The target is D-aminoacyl-tRNA deacylase, from Dikarya.

Target sequence: MRAVIQKVKSASVTVEGKVVSQIGRGLVVLVGICNEDTFDDVDKLANTVLKLRLFESDDGSKMWQKSVTDLPKGQLLSVSQFTLYGNVKKGSKPDFHRAAKGHIALELYQQFLEKLKNGMKHVEEPENSVQDGVFGAMMDVALINDGPVTINYDTKNPKDRQIEDIQN

Starting minibinder sequence: GDFTGYTYRAKRKGRVYSLVLEDEDGNTLSLEARKEKDGYTLISLYIELYDADFTVEYIQEMMETAMKAIEEKMNQ

Here is the predicted structure of the unmutated complex.
């Protein structure tokens, strides 16, 4: 399971010319789900998103003090992104054969969202604390980076992945 | 300081300091900061993680190690 985690001042998702989601201060999480993913991968990614201390102390004097769950009005915007499993190592044209499809990907993604919501249930506006786009839709993602701070995360060992690719 | 289990490279262009920290498994952290009169301004932080066995505490350690390393370079 792969993610791009970005610290933001604000972000929004637009689908077919309509804003469907909008957050203030928090994190944007682009999420890719692969064929080999399980609920263990969901747990790993959700735990990382919720616990990483990417925000400064209340007086701004110390960095890396607060997670998104420690912000009173902290928000998460999750966006499903199958292109995180793009493979271009053999050419210029991306190959997405490892991306999970259909109901399996949606089920894992919904579990991921539920874990984020549970981790954010104590913030001031919990019903707005975790927002998403439209799964599988073409989405315009707008954001204002805070930093930028960007974390690329893969729940799977790259060595195991390369061995599998060679054998298959 | 000395940073066991990591390799790192630092560069300077004027007041901008860049550092890349790498562990044995190829996990990397890239940091850029501008030296200010009374500290520094973080320009960017980029972290790439591949090992499924690491913890949130390990990621925090990488971030803190990189900050200490760049602060030492700024104070030379």
């Amino acid at each position: 399971m792969r993610a791009v985690i970005q610290k933001v001042k604000s972000a929004s998702v637009t689908v077919e010319g309509k804003v469907v989601s909008q957050i203030g201060r928090g994190l944007v999480v682009l999420v890719g789900i692969c064929n080999e993913d399980t609920f263990d991968d969901v747990d790993k990614l959700a735990n990382t998103v919720l616990k990483l201390r990417l925000f400064e102390s209340d007086d701004g004097s110390k960095m890396w003090q607060k997670s998104v769950t420690d912000l009173p009005k902290g928000q998460l915007l999750s966006v499903s992104q199958f292109t995180l499993y793009g493979n271009v190592k053999k050419g210029s044209k991306p190959d997405f054969h490892r991306a999970a499809k259909g109901h399996i990907a949606l089920e894992l993604y919904q579990q991921f969202l539920e874990k984020l919501k549970n981790g954010m249930k104590h913030v001031e506006e919990p019903e707005n604390s975790v927002q998403d786009g439209v799964f599988g839709a073409m989405m315009d993602v707008a954001l204002i980076n805070d930093g930028p701070v960007t974390i690329n995360y893969d729940t799977k060992n790259p060595k195991d992945r390369q061995i599998e690719d060679i054998q298959n | 300081g000395d940073f066991t289990g990591y390799t790192y490279r630092a560069k300077r262009k004027g007041r901008v300091y860049s550092l890349v920290l790498e562990d044995e498994d190829g996990n990397t952290l890239s940091l850029e900061a501008r030296k200010e009169k009374d500290g520094y301004t973080l320009i960017s932080l980029y972290i790439e993680l591949y090992d499924a066995d690491f913890t949130v505490e390990y990621i925090q350690e990488m971030m803190e190690t990189a900050m200490k390393a760049i602060e030492e370079k700024m104070n030379q």

All the structures and binding effects described here come from computation rather than experiment.

The first trial combines Leu49Ile and Met63Ile. Leu49, in the binder's fourth strand, makes backbone hydrogen bonds with the target's Asn152 and Asp154 and rests against Tyr153; Met63, in the binder's helix, touches the target's Leu54 and Trp64. The result is a predicted gain, and both mutations enter the working design. Ile49 keeps the leucine's contacts, Ile63 retains only Trp64, and the binder's Thr55 replaces its Phe54 against Tyr153. A β-branched residue may suit the paired strand, though the two effects cannot be separated.

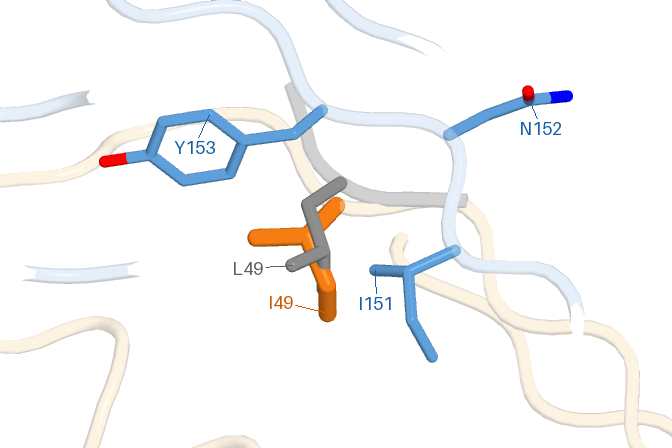
Leu49Ile beside the target's Ile151, Asn152 and Tyr153, with the old side chain gray, the new one orange and target residues blue. These views use one predicted model apiece and draw its polar contacts as dashes; the text goes by what most predictions agree on, which may be fewer bonds.

Next come Ile47Ala, Glu48Gly and Gln60Lys. In the strand, Ile47 pairs with the target's Thr150 and Asn152 and packs against Ile151, while Glu48 grazes Asn152. Gln60, in the helix, leans on the target's Arg53 and hydrogen bonds to its backbone. A large loss is predicted, with no reliable placement of the binder. Lost hydrophobic bulk, a flexible glycine in the strand and a lysine beside arginine could each contribute.

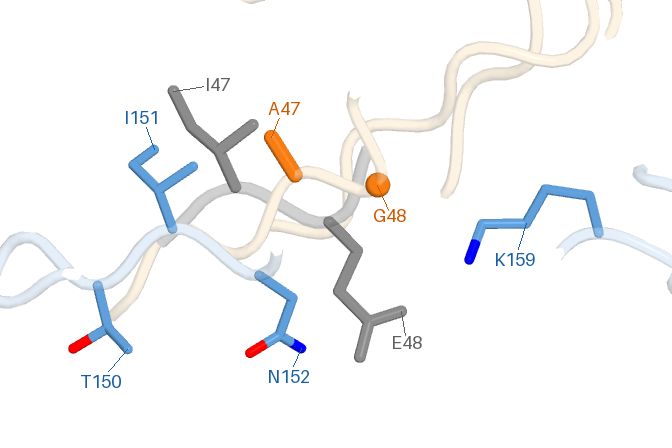
Ile47Ala and Glu48Gly with the target's Thr150, Ile151, Asn152 and Lys159.

Tyr50Asp and Gln60Asp replace the strand tyrosine lying against the target's Asp154 and Pro158, and the glutamine at Arg53. This too is a large predicted loss, and the docking is uncertain. Asp50 would put a negative charge near Asp154 and offer the proline little surface, which may be part of the cause.

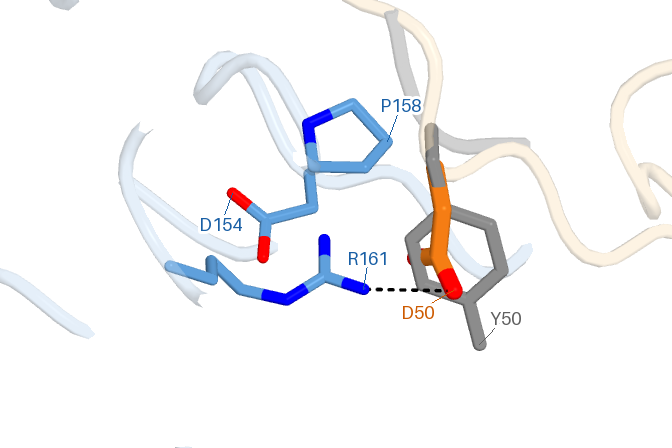
Tyr50Asp with the target's Asp154, Pro158 and Arg161.

Ala10Ile alters a residue in the binder's first strand that has no consistent contact with the target. It brings a large predicted gain and is carried forward. Ile10 makes no steady contact either, but the binder's loop residue Asp51 now forms a salt bridge with the target's Lys44 and a hydrogen bond to Tyr153. The effect is presumably indirect: isoleucine may firm up the binder's sheet and help position that loop.

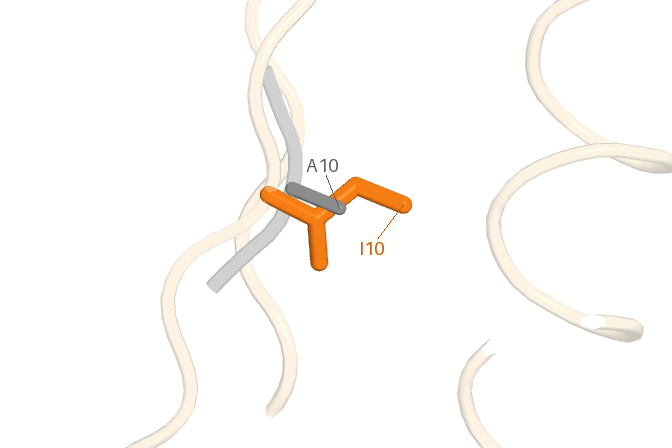
Ala10Ile, with no target residue near enough to be drawn.

Leu45Met and Ile49His both fall in the pairing strand. Leu45 packs against the target's Trp64 and Val149 and makes backbone bonds with Pro148 and Thr150; Ile49 lies against Tyr153. The pair gives a predicted loss. Met45 preserves the leucine's contacts, whereas His49 keeps its backbone bonds but leaves Tyr153, suggesting that a polar ring serves less well here than an aliphatic group.

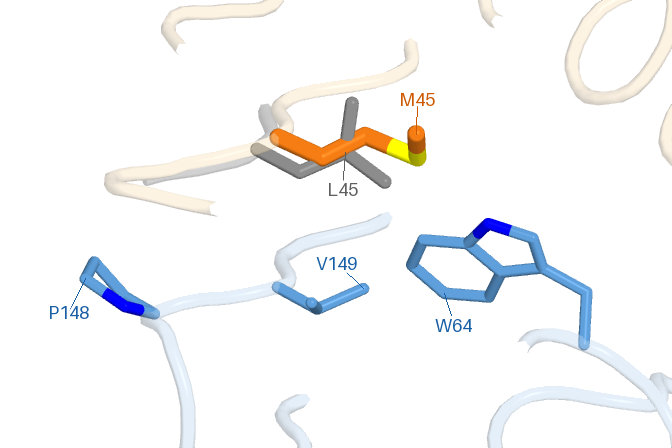
Leu45Met with the target's Trp64, Pro148 and Val149.

The sixth trial makes Tyr50His, Asp51Gln and Gln60Met, changing the binder's partners for the target's Pro158, Lys44 and Arg53, respectively. The prediction is a loss. His50 holds Pro158 but not Asp154, and Gln51 retains only its backbone bond to Asp154. Met60 touches Arg53 and Trp64 without the hydrogen bond. Giving up these polar interactions probably outweighs the added packing.

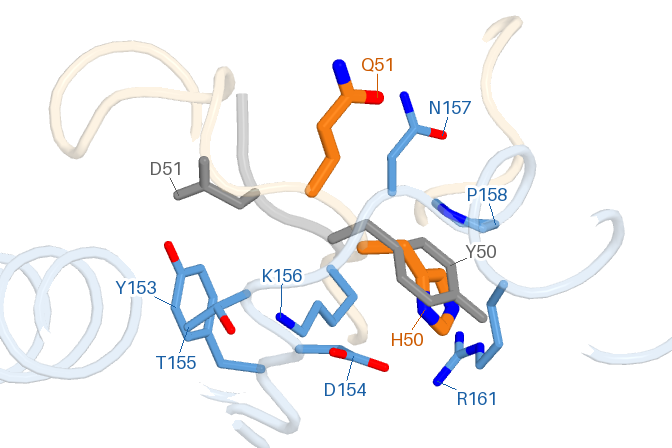
Asp51Gln and Tyr50His beside the target's Tyr153 to Pro158 and Arg161.

Tyr40Phe and Ile47Leu are conservative strand mutations, at residues that pack against the target's Met63 and Ile151, respectively. Together they produce a predicted loss. Both new residues keep the same partners, but the binder's Asp51 loses touch with the target's Tyr153. Leucine's different branching might shift the strand enough to disturb the following loop, although the missing hydroxyl at position 40 could also matter.

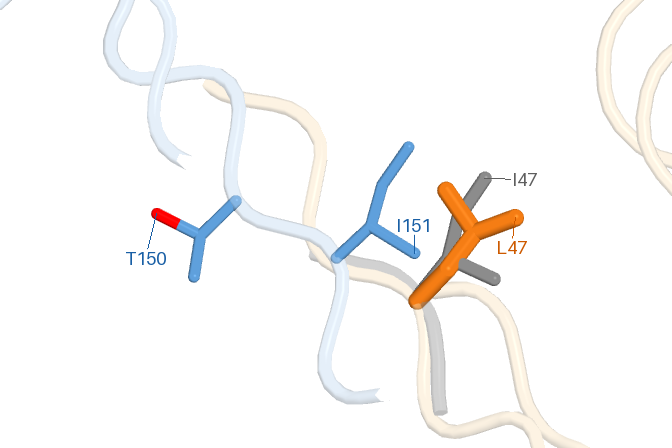
Ile47Leu with the target's Thr150 and Ile151.

Ile47Leu, at the target's Ile151, is then paired with Ile63Phe, in the helix where isoleucine meets the target's Trp64. The predicted loss is large, and no dependable complex emerges. Since the previous Leu47 variant still docks, crowding by the phenylalanine, alone or together with the leucine, is a reasonable suspicion.

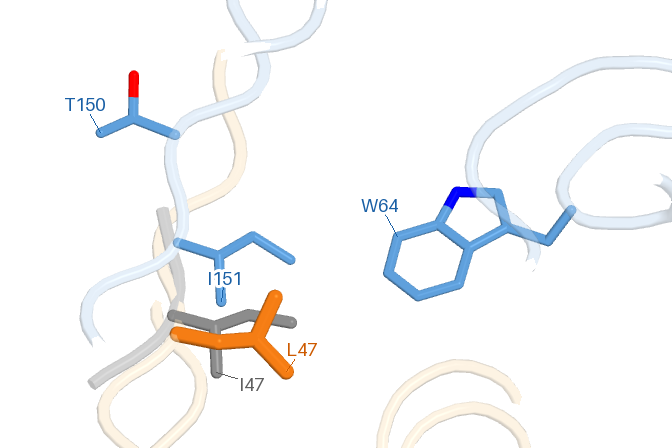
Ile47Leu with the target's Trp64, Thr150 and Ile151.

Ile47Glu, Asp51Tyr and Ile59Tyr replace the strand's contact with the target's Ile151, the loop's salt bridge to Lys44 and the helix's contact with Leu52. Again the computation gives a large loss and cannot place the binder with confidence. A carboxylate facing a hydrophobic surface, a missing ion pair and an oversized ring in the helix are all plausible causes.

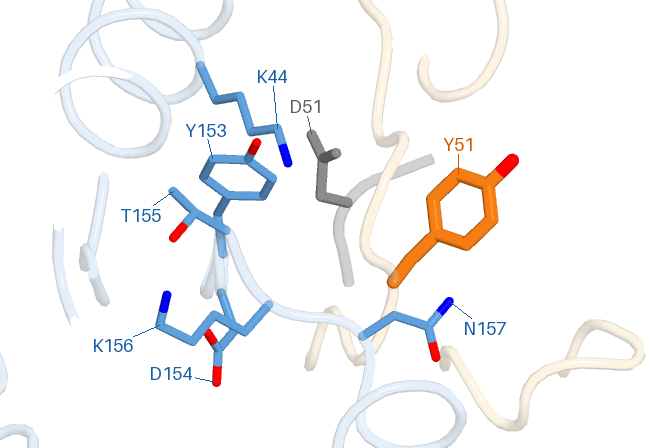
Asp51Tyr, with the variant overlaid on the earlier design's pose, beside the target's Lys44 and Tyr153 to Asn157.

In the tenth trial, Asp25Asn changes a loop residue that forms a salt bridge with the target's Lys159, and Ile59Thr changes the helix residue on the target's Leu52. A predicted loss follows. Asn25 makes a hydrogen bond in place of the ion pair, and Thr59 still reaches Leu52 but offers less nonpolar surface. Both interactions are probably weaker, and a new salt bridge from the binder's Glu64 to the target's Arg53 does not compensate.

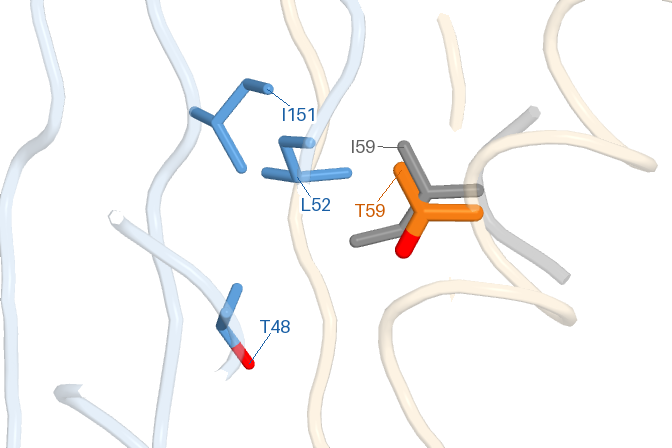
Ile59Thr with the target's Thr48, Leu52 and Ile151.

Tyr46Ser is tried alone. This strand tyrosine lies across the target's Thr150 and Asn152 and hydrogen bonds to the latter. The mutation causes a large predicted loss. Serine only brushes those residues, so a hydroxyl by itself is evidently insufficient; the ring seems to supply the reach and surface needed to cover the target's strand.

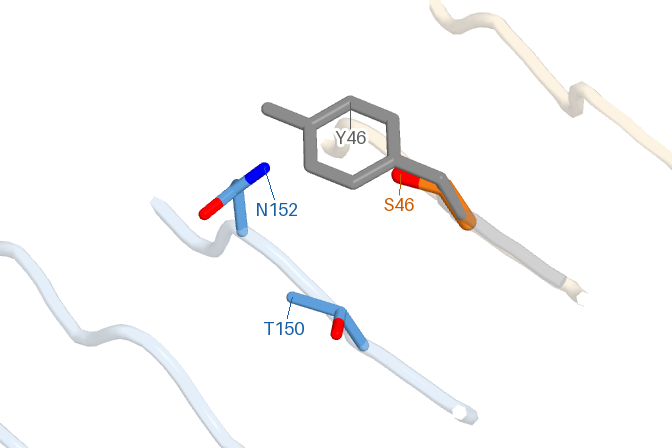
Tyr46Ser with the target's Thr150 and Asn152.

Asp51Ser is combined with Val56Leu. Asp51 engages the target's Lys44 and Tyr153 through Thr155, and Val56, in the helix, sits against the target's Lys51 and Leu52. The outcome is a large predicted loss. Leu56 keeps both partners, but Ser51 scarcely reaches Asp154 and Asn157, and the binder's Tyr50 slips off Asp154. The loop appears to lose its anchor along with its charge.

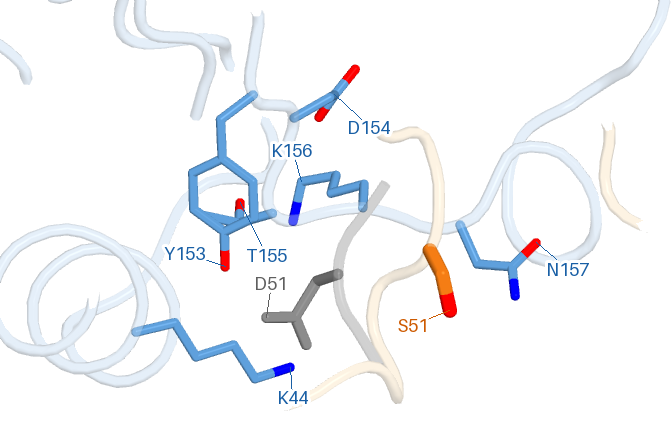
Asp51Ser with the target's Lys44 and Tyr153 to Asn157.

Another trial takes the same loop aspartate away from Lys44 with Asp51Ser and adds Leu42Tyr, where the strand packs against the target's Met63 and Trp64. Here as well, the predicted loss is large. Tyr42 keeps those contacts and Ser51 makes backbone bonds with Asp154 and Lys156, but the salt bridges to the target's Lys44 and Lys159 are both gone. Backbone bonding apparently cannot substitute for the carboxylate, though neither serine trial isolates it.

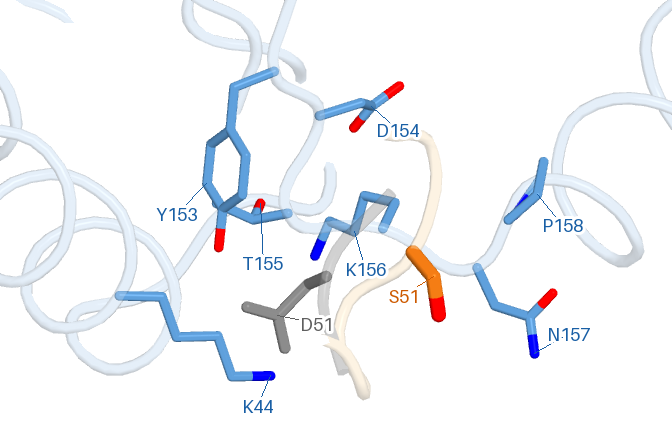
Asp51Ser with the target's Lys44 and Tyr153 to Pro158.

Ile49Leu, Tyr50Gly and Gln60Glu alter the residues on the target's Tyr153, Pro158 and Arg53, respectively. They amount to a large predicted loss. Leu49 keeps its contacts and Glu60 adds a salt bridge to Arg53, but Gly50 hardly meets the target. The binder's Asp51 also loses its hydrogen bond to Tyr153, and Asp25 its salt bridge. Glycine likely both empties the tyrosine's site and loosens the end of the strand.

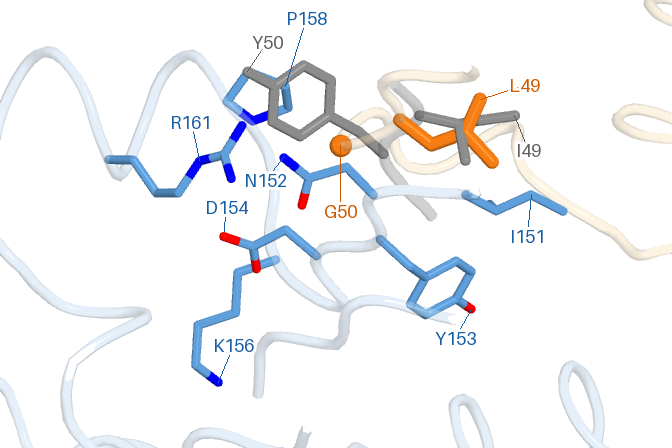
Ile49Leu and Tyr50Gly beside target residues including Tyr153, Asp154 and Pro158.

The fifteenth trial introduces Glu48Asp, Phe54Asp and Val56Ala. Glu48 grazes the target's Asn152, the loop residue Phe54 now has no steady contact, and Val56 touches the target's Lys51 and Leu52. A gain is predicted, and all three join the working design. Asp48 remains marginal, Asp54 forms a salt bridge with Lys51, and Ala56 retains only Lys51. The binder's Thr55 and Ile59 pick up the target's Thr48 and Ile151, respectively, while Gln60 moves its hydrogen bond to the backbone of Trp64. The new charge pair and a smaller residue at 56 may together let the helix seat more closely.

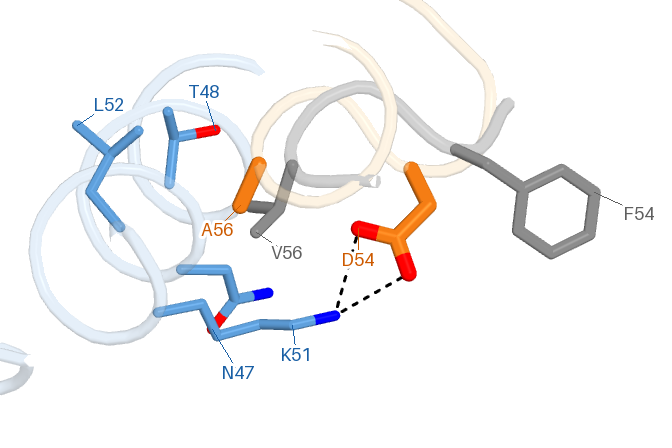
Val56Ala and Phe54Asp with the target's Asn47, Thr48, Lys51 and Leu52.

Leu45Ala, Ala56Gln and Gln60Phe change the strand residue on the target's Trp64 and Val149 and the helix residues on its Lys51 and Arg53. The calculation returns a large loss. Ala45 has the same neighbors but less bulk to pack with, Gln56 still touches Lys51, and Phe60 meets Arg53 without a hydrogen bond. The salt bridge from the binder's Asp54 and the recently added contacts of Thr55 and Ile59 vanish, as if larger side chains were propping the helix away.

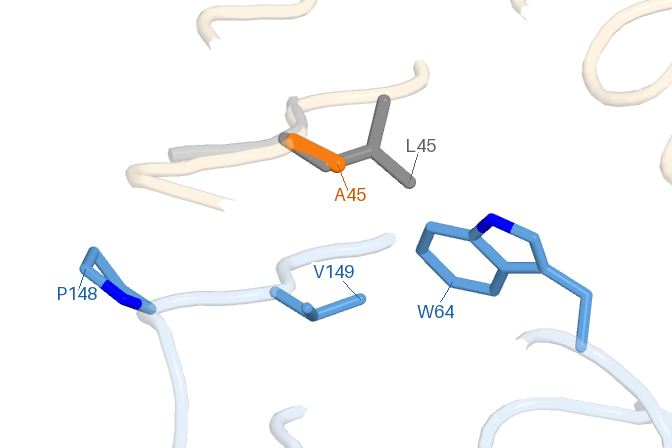
Leu45Ala with the target's Trp64, Pro148 and Val149.

Tyr40Phe is tried with Glu57Ile and Met67Leu. Tyr40 rests on the target's Met63; in the helix, Glu57 forms a salt bridge with the target's Arg53, and Met67 skims Trp64. The combination is a predicted loss. Leu67 packs against Trp64, but neither Phe40 nor Ile57 holds a steady contact, so the added packing probably fails to repay the lost interactions.

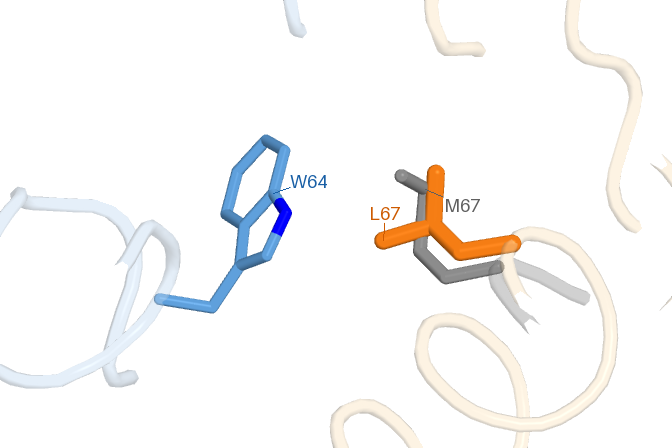
Met67Leu with the target's Trp64.

Ile43Leu and Gln60Asn modify a strand residue that only brushes the target's Gly147 and Pro148, and the helix residue that touches Arg53 and bonds to the backbone of Trp64. Predicted binding is essentially unchanged, so the working design stays. Leu43 is just as peripheral, and Asn60 hydrogen bonds to the backbone of Arg53 instead, which suggests that either amide can serve here.

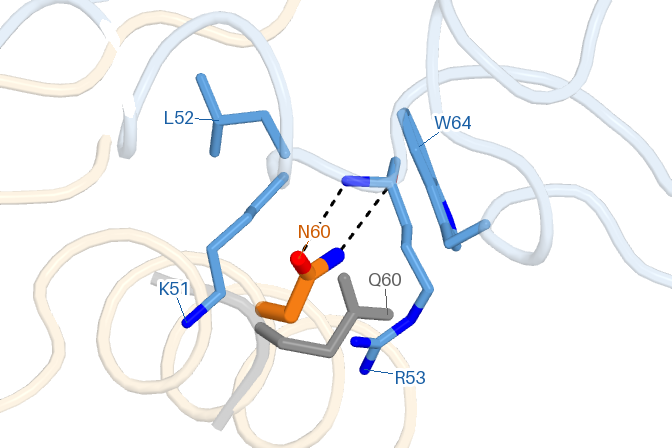
Gln60Asn with the target's Lys51, Leu52, Arg53 and Trp64.

The best design overall is therefore that of the fifteenth trial, carrying Ala10Ile, Glu48Asp, Leu49Ile, Phe54Asp, Val56Ala and Met63Ile. It shows a large predicted gain over the start, and its interface is modelled with confidence.

Final sequence: GDFTGYTYRIKRKGRVYSLVLEDEDGNTLSLEARKEKDGYTLISLYIDIYDADDTAEYIQEMIETAMKAIEEKMNQ

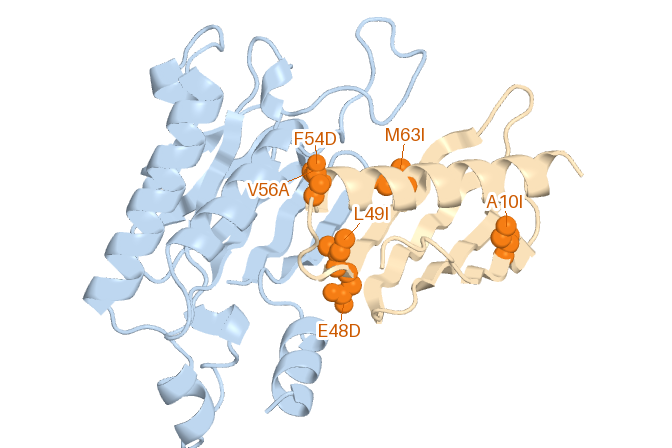
The whole final complex, with the target pale blue, the binder pale orange and the side chains that differ from the start as orange spheres.

Against this target, the predictions favor a binder strand that pairs with the backbone from Pro148 to Asp154. Aliphatic residues at binder positions 45, 47 and 49 meet the target's Trp64 and Val149, Ile151, and Tyr153, with leucine preferred at 45 and isoleucine at the other two. Tyrosines at 46 and 50 cover the target's Thr150 and Asn152, and Asp154 and Pro158, while the binder's Tyr40 and Leu42 cover the target's Met63. The accompanying helix does best with a small residue at 56, isoleucines at 59 and 63 against the target's Leu52 and Trp64, and an amide at 60. Around this core, acids at binder positions 25, 51, 54 and 57 pair with the target's Lys159, Lys44, Lys51 and Arg53, respectively, and isoleucine at 10 appears to help from outside the interface.

The predictions disfavor shrinking the strand's tyrosines, putting glycine or polar groups in its packing positions, neutralizing those acids, especially Asp51, and adding bulk at 56, 59 or 63. Only the effects at positions 10 and 46 rest on single mutations; the other preferences are inferred from mutations made together and from the modelled contacts.